Q: The target is a NifB/NifX family molybdenum-iron cluster-binding protein from Fundidesulfovibrio: MRSKRVLIPLYRDEVAPRFDLASAALVAVVTPGEEAIPTTDFLLPQPSAEGVCDLVLQKDVDVVICGAIEEEYYHYLRWKRVEVLDNVAAPARVALERFAKGALRAGDILFAKGGSDAR

The starting binder is a nanobody, numbered sequentially along its chain: DVQLVESGGGLVNPGGSLRLSCAASGRTSSVRVVGWFRQAPGKEREFVVAIFGDRILNDAVSLEGRFTISRDNAKNTVYLQINSLRPEDTAVYYCASAQFVSVSDYGDPSSYEYWGQGTLVTVSS

How does it sit?

A: All structures and binding effects here are computed, not measured. The nanobody's CDR3 lies along a target strand, with Val101 and Val103 forming backbone hydrogen bonds to target Leu43 and Asp41. Phe100 rests against Asp54, Leu55 and Gln58 of a target helix, and Gln99 hydrogen-bonds to Gln58. In CDR1, Arg32 makes a salt bridge with target Asp54, while CDR2 covers target Leu43 through Pro45.

Q: What does R32Y/R55S do to the nanobody?

A: Predicted affinity falls sharply. The mutations remove Arg32's salt bridge and Arg55's hydrogen bonds to the target backbone at Ser23 and Leu44. The variant cannot be placed reliably, and neither mutation can be blamed individually.

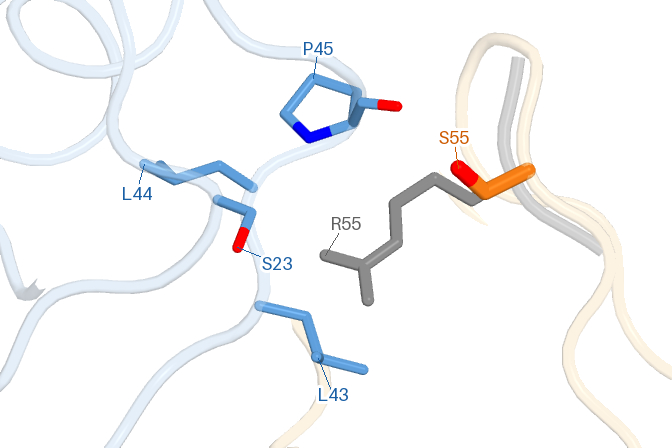
R55S is overlaid on the earlier pose near target Ser23, Leu44 and Pro45, with the old side chain gray, the new one orange and target residues blue. These views use one predicted model apiece and draw its polar contacts as dashes; the discussion ignores those that don't recur across predictions.

Q: And R55V alone?

A: It outperforms the start in silico and becomes the current lead. Valine gives up arginine's hydrogen bonds but stays against target Pro45, while target Leu44 exchanges its contact with binder Phe52 for one with Phe100. A compact nonpolar side chain may suit the proline ring.

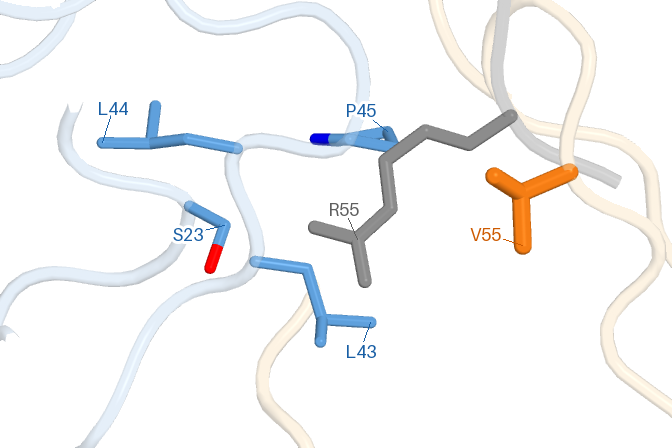
R55V is shown beside target Ser23, Leu43, Leu44 and Pro45.

Q: What about F52A, also in CDR2?

A: The prediction hardly moves, so the current lead stays. Phenylalanine lies against target Leu43 and Pro45, whereas alanine only grazes Pro45. The ring seems dispensable.

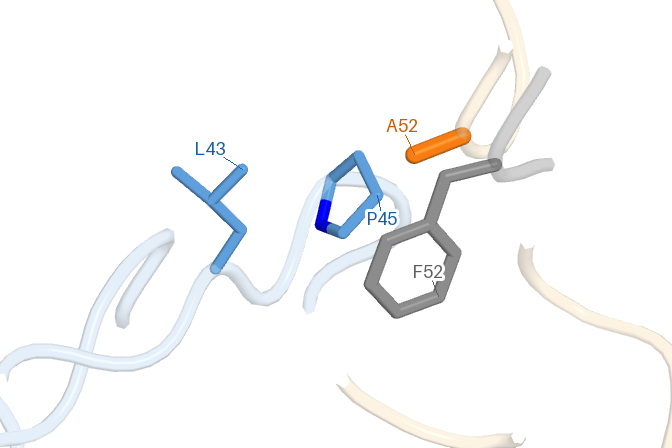
F52A is shown with target Leu43 and Pro45.

Q: How does R32I/S102L fare?

A: It comes out far behind in the prediction, with no dependable pose. Isoleucine cannot reproduce Arg32's salt bridge to target Asp54, and leucine adds bulk where CDR3's Ser102 meets target Phe42. Either could be responsible.

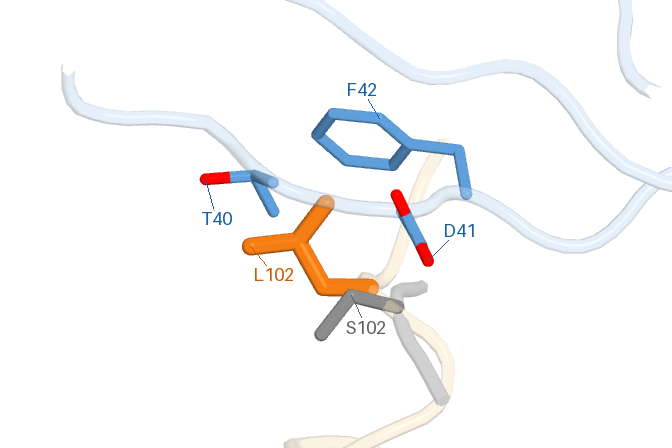
S102L is overlaid on the earlier pose near target Thr40, Asp41 and Phe42.

Q: And V101I/V103L/S111D/E113D, all in CDR3?

A: By the model, this variant is much less likely to bind. It enlarges both valines that pair with the target strand. Binder Ser111 has no steady contact to lose, and Glu113 only brushes target Gln58. Disturbed strand pairing is plausible, but the pose is too uncertain to tell.

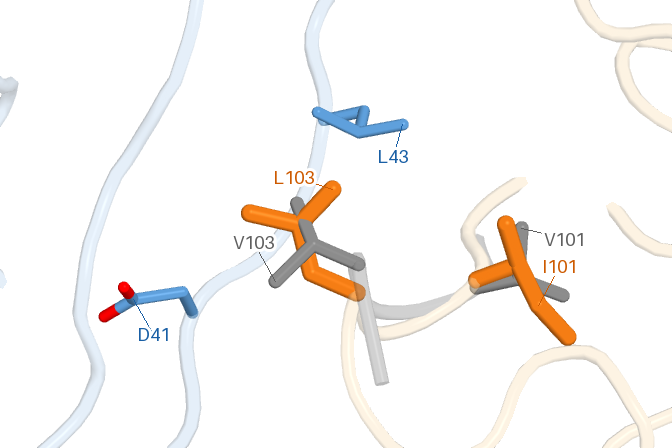
V101I/V103L is shown with target Asp41 and Leu43.

Q: What happens with S102F by itself?

A: It underperforms heavily in silico, and no trustworthy pose emerges. Serine fits against target Phe42, and an aromatic replacement might seem a natural partner, but there is probably too little room beside the paired strands.

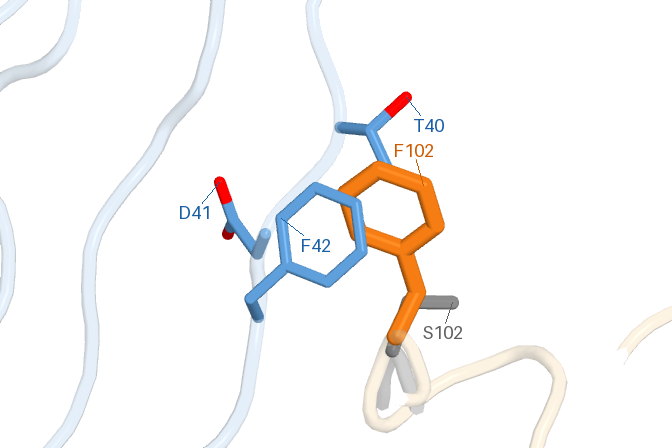
S102F is overlaid on the earlier pose beside target Thr40, Asp41 and Phe42.

Q: What about G53N/L57Q/F100V/S102K?

A: Predicted affinity drops steeply, and the placement is unreliable. Binder Gly53, near target Gln46, gains a side chain, and Leu57, against target Leu43, turns polar. Phe100 loses the ring that meets the helix, and position 102 again grows. Their effects cannot be separated.

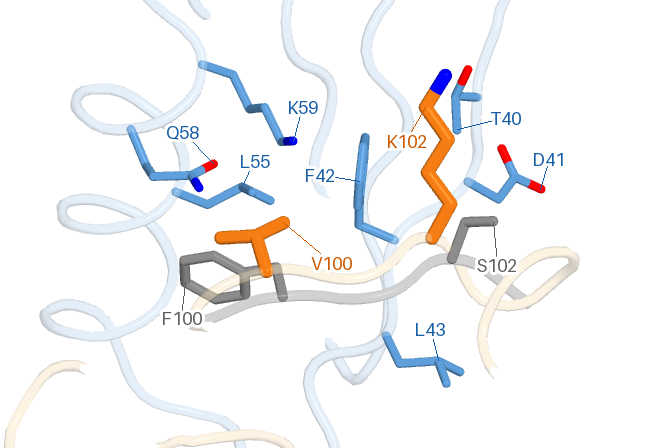
F100V/S102K is overlaid on the earlier pose near target Asp41, Phe42, Leu55 and Gln58.

Q: How does Q99S compare?

A: It comes out about level in the prediction and is not kept. In the current lead, Gln99 only skims target Asp54 and Gln58, and serine still skims Gln58, so apparently little is lost.

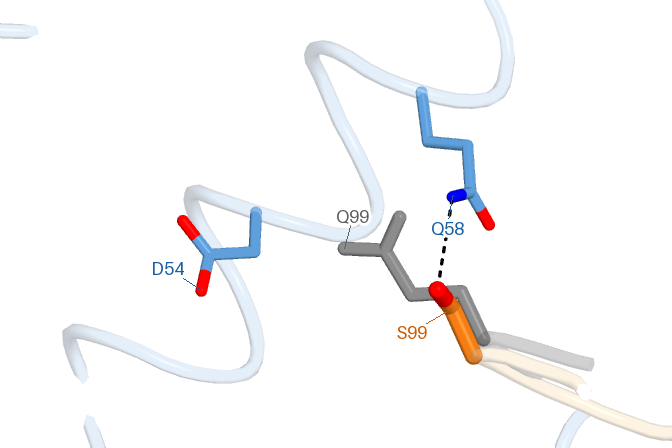
Q99S is shown with target Asp54 and Gln58.

Q: And V103R?

A: Predicted affinity rises, and V103R joins R55V in the current lead. Like valine, arginine bonds through its backbone to target Asp41 and leans on Leu43, so the contacts do not explain the gain. Attraction to the negative charge of Asp41 is one possibility.

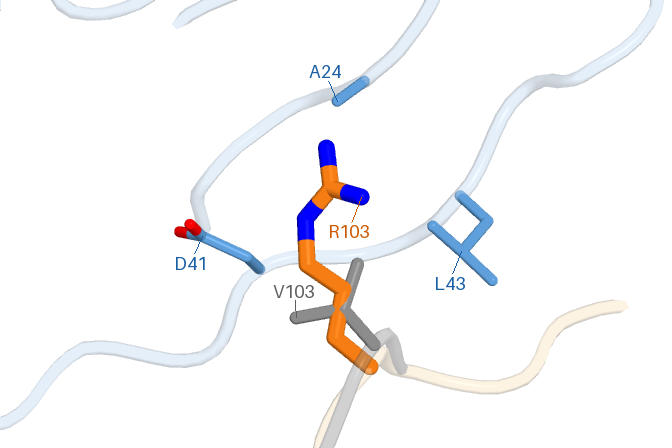
V103R is shown with target Ala24, Asp41 and Leu43.

Q: What does F52A do on this background?

A: Predicted affinity is again about unchanged, and the current lead stands. Alanine keeps the contact with target Pro45 but loses Leu43. Binder Arg103 gains a salt bridge to target Asp41, without a net benefit.

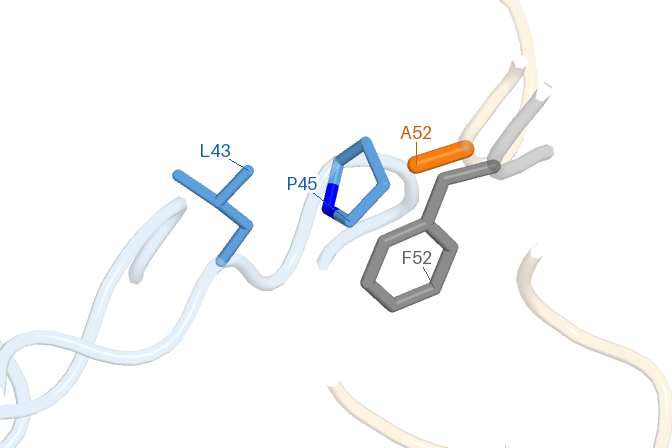
F52A is shown beside target Leu43 and Pro45.

Q: What about R32Q/F52A/A98I/D108P?

A: This variant comes out ahead in the prediction, and all four mutations carry forward. Position 32 trades its salt bridge with target Asp54 for contact with Pro45 and Gln46, while binder Gln99 now hydrogen-bonds to that aspartate and Phe100 reaches target Gly51. Ala52 holds Pro45 but not Leu43. Binder Val55 leaves Pro45, and Ser102 leaves target Phe42. Positions 98 and 108 have no steady target contact before or after. The interface seems to resettle, and no single mutation earns the credit.

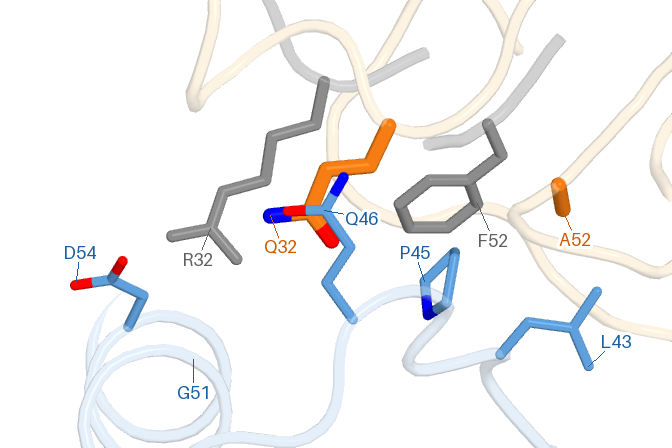
R32Q/F52A is shown with target Leu43, Pro45, Gln46 and Asp54.

Q: How does F100W/S102R fare?

A: It falls far behind in silico and cannot be positioned with confidence. Phe100 nestles among target Leu44, Gly51, Asp54, Leu55 and Gln58, where tryptophan may be too large. Arginine also replaces the small Ser102, which now hydrogen-bonds to the backbone of target Asp41, so crowding is possible at either site.

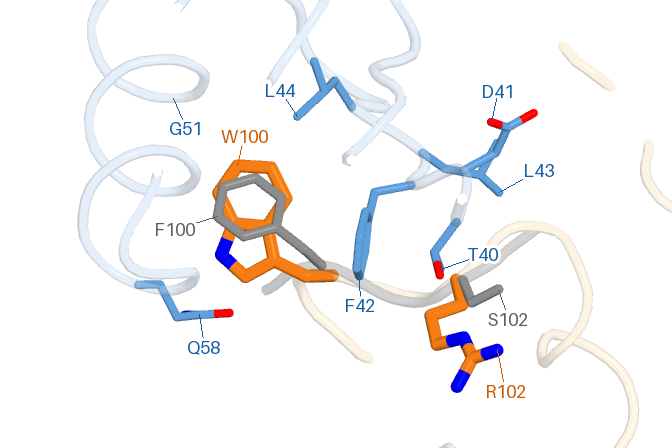
F100W/S102R is shown with target Asp41, Phe42, Leu44, Gly51 and Gln58.

Q: And Q99H?

A: The model makes it far less likely to bind. Gln99 now hydrogen-bonds to target Asp54 and Gln58, whereas histidine scarcely reaches Asp54, and Phe100 loses target Gly51. A rigid ring probably cannot mimic the flexible amide. Serine may be tolerated in the earlier background because those bonds are absent there.

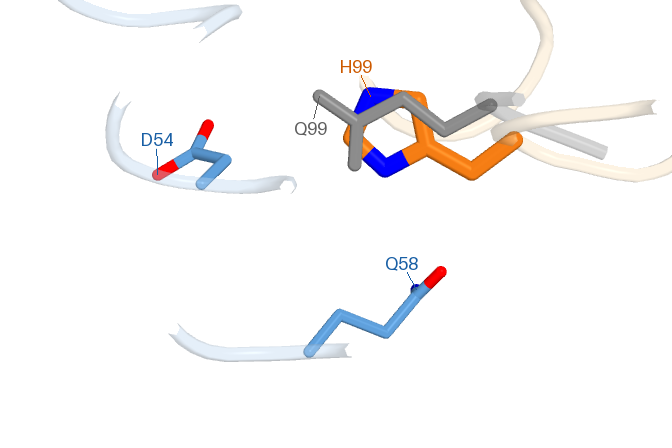
Q99H is shown with target Asp54 and Gln58.

Q: What does V101T do?

A: It underperforms the current lead in silico. The backbone bond to target Leu43 survives, but Gln99 loses its bond to Gln58, Phe100 its contact with Gly51, and Arg103 its backbone bond to Asp41. Threonine resembles valine in shape, so its polarity may be what unsettles the loop.

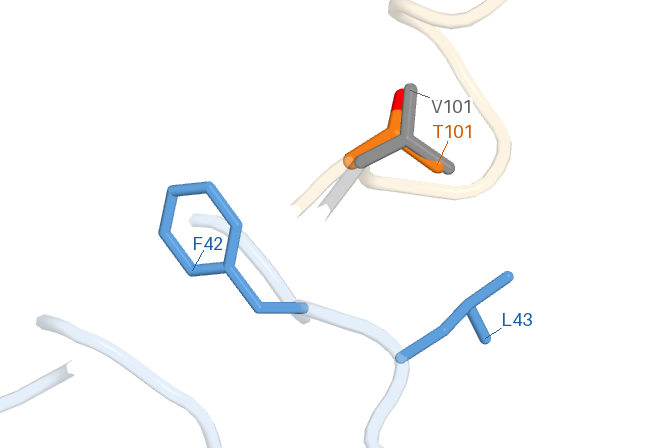
V101T is shown with target Phe42 and Leu43.

Q: What about V55R/S102D?

A: Predicted affinity rises, making this the current lead. Val55 has no steady contact, and the restored arginine just brushes target Leu43. Asp102 swaps serine's bond to the target Asp41 backbone for contact with Thr40, and Arg103 settles against Asp41. Aspartate may be short enough to fit, though neither mutation is isolated here.

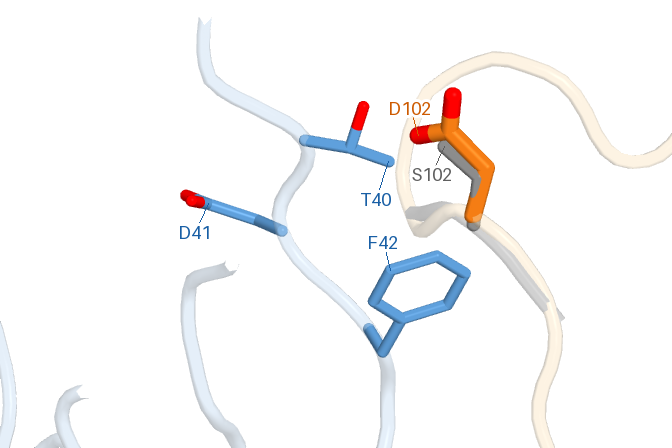
S102D is shown with target Thr40, Asp41 and Phe42.

Q: And A52G?

A: It comes out far behind in the prediction. Alanine rests on target Pro45, glycine hardly meets it, and binder Gln99 loses its bond to target Gln58. A methyl group seems sufficient here, while removing it may cost both packing and backbone rigidity.

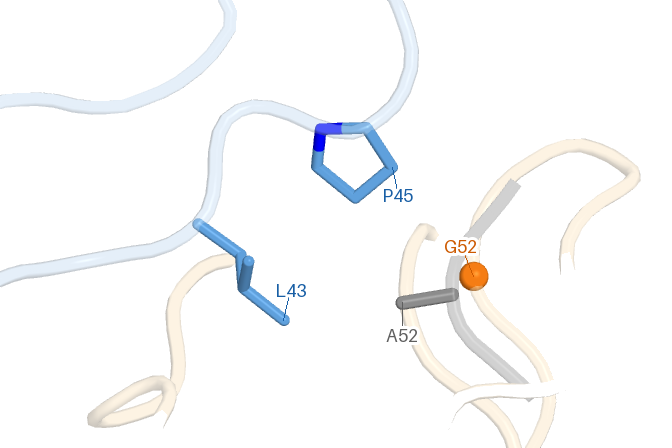
A52G is shown with target Leu43 and Pro45.

Q: Which design is best overall?

A: The one carrying R32Q/F52A/A98I/S102D/V103R/D108P, with position 55 back to arginine. It far outperforms the start in silico, and its interface is confidently predicted.

Its sequence is: DVQLVESGGGLVNPGGSLRLSCAASGRTSSVQVVGWFRQAPGKEREFVVAIAGDRILNDAVSLEGRFTISRDNAKNTVYLQINSLRPEDTAVYYCASIQFVDRSDYGPPSSYEYWGQGTLVTVSS

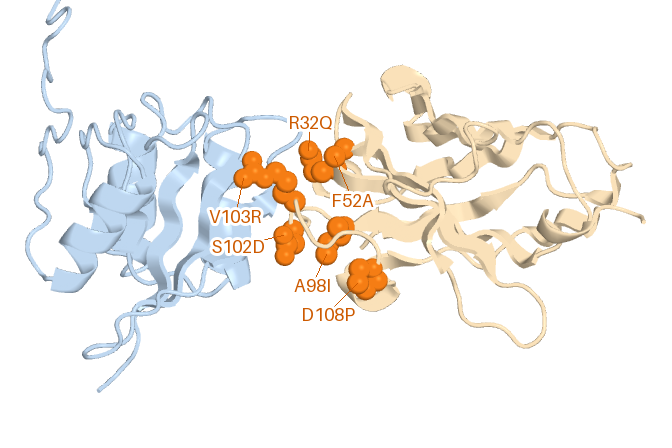
The final complex shows the target in pale blue and the binder in pale orange, with side chains that differ from the start as orange spheres.

Q: What does this target want from a binder?

A: The predictions favor a CDR3 that pairs with the target strand and grips the neighboring helix. On the strand, that means nonpolar Val101 opposite target Leu43, a short polar residue at 102, and Arg103, which adds a salt bridge to its backbone bond with target Asp41. On the helix, Gln99 bonds to target Asp54 and Gln58, while Phe100 fills the space between the helix and target Phe42 and Leu44. Binder Gln32 and Ala52 cover target Pro45, and Leu57 covers Leu43.

The predictions disfavor bulk at 102, histidine at 99, threonine at 101 and glycine at 52. Replacing Phe100 also looks risky, although that evidence comes only from combined mutations.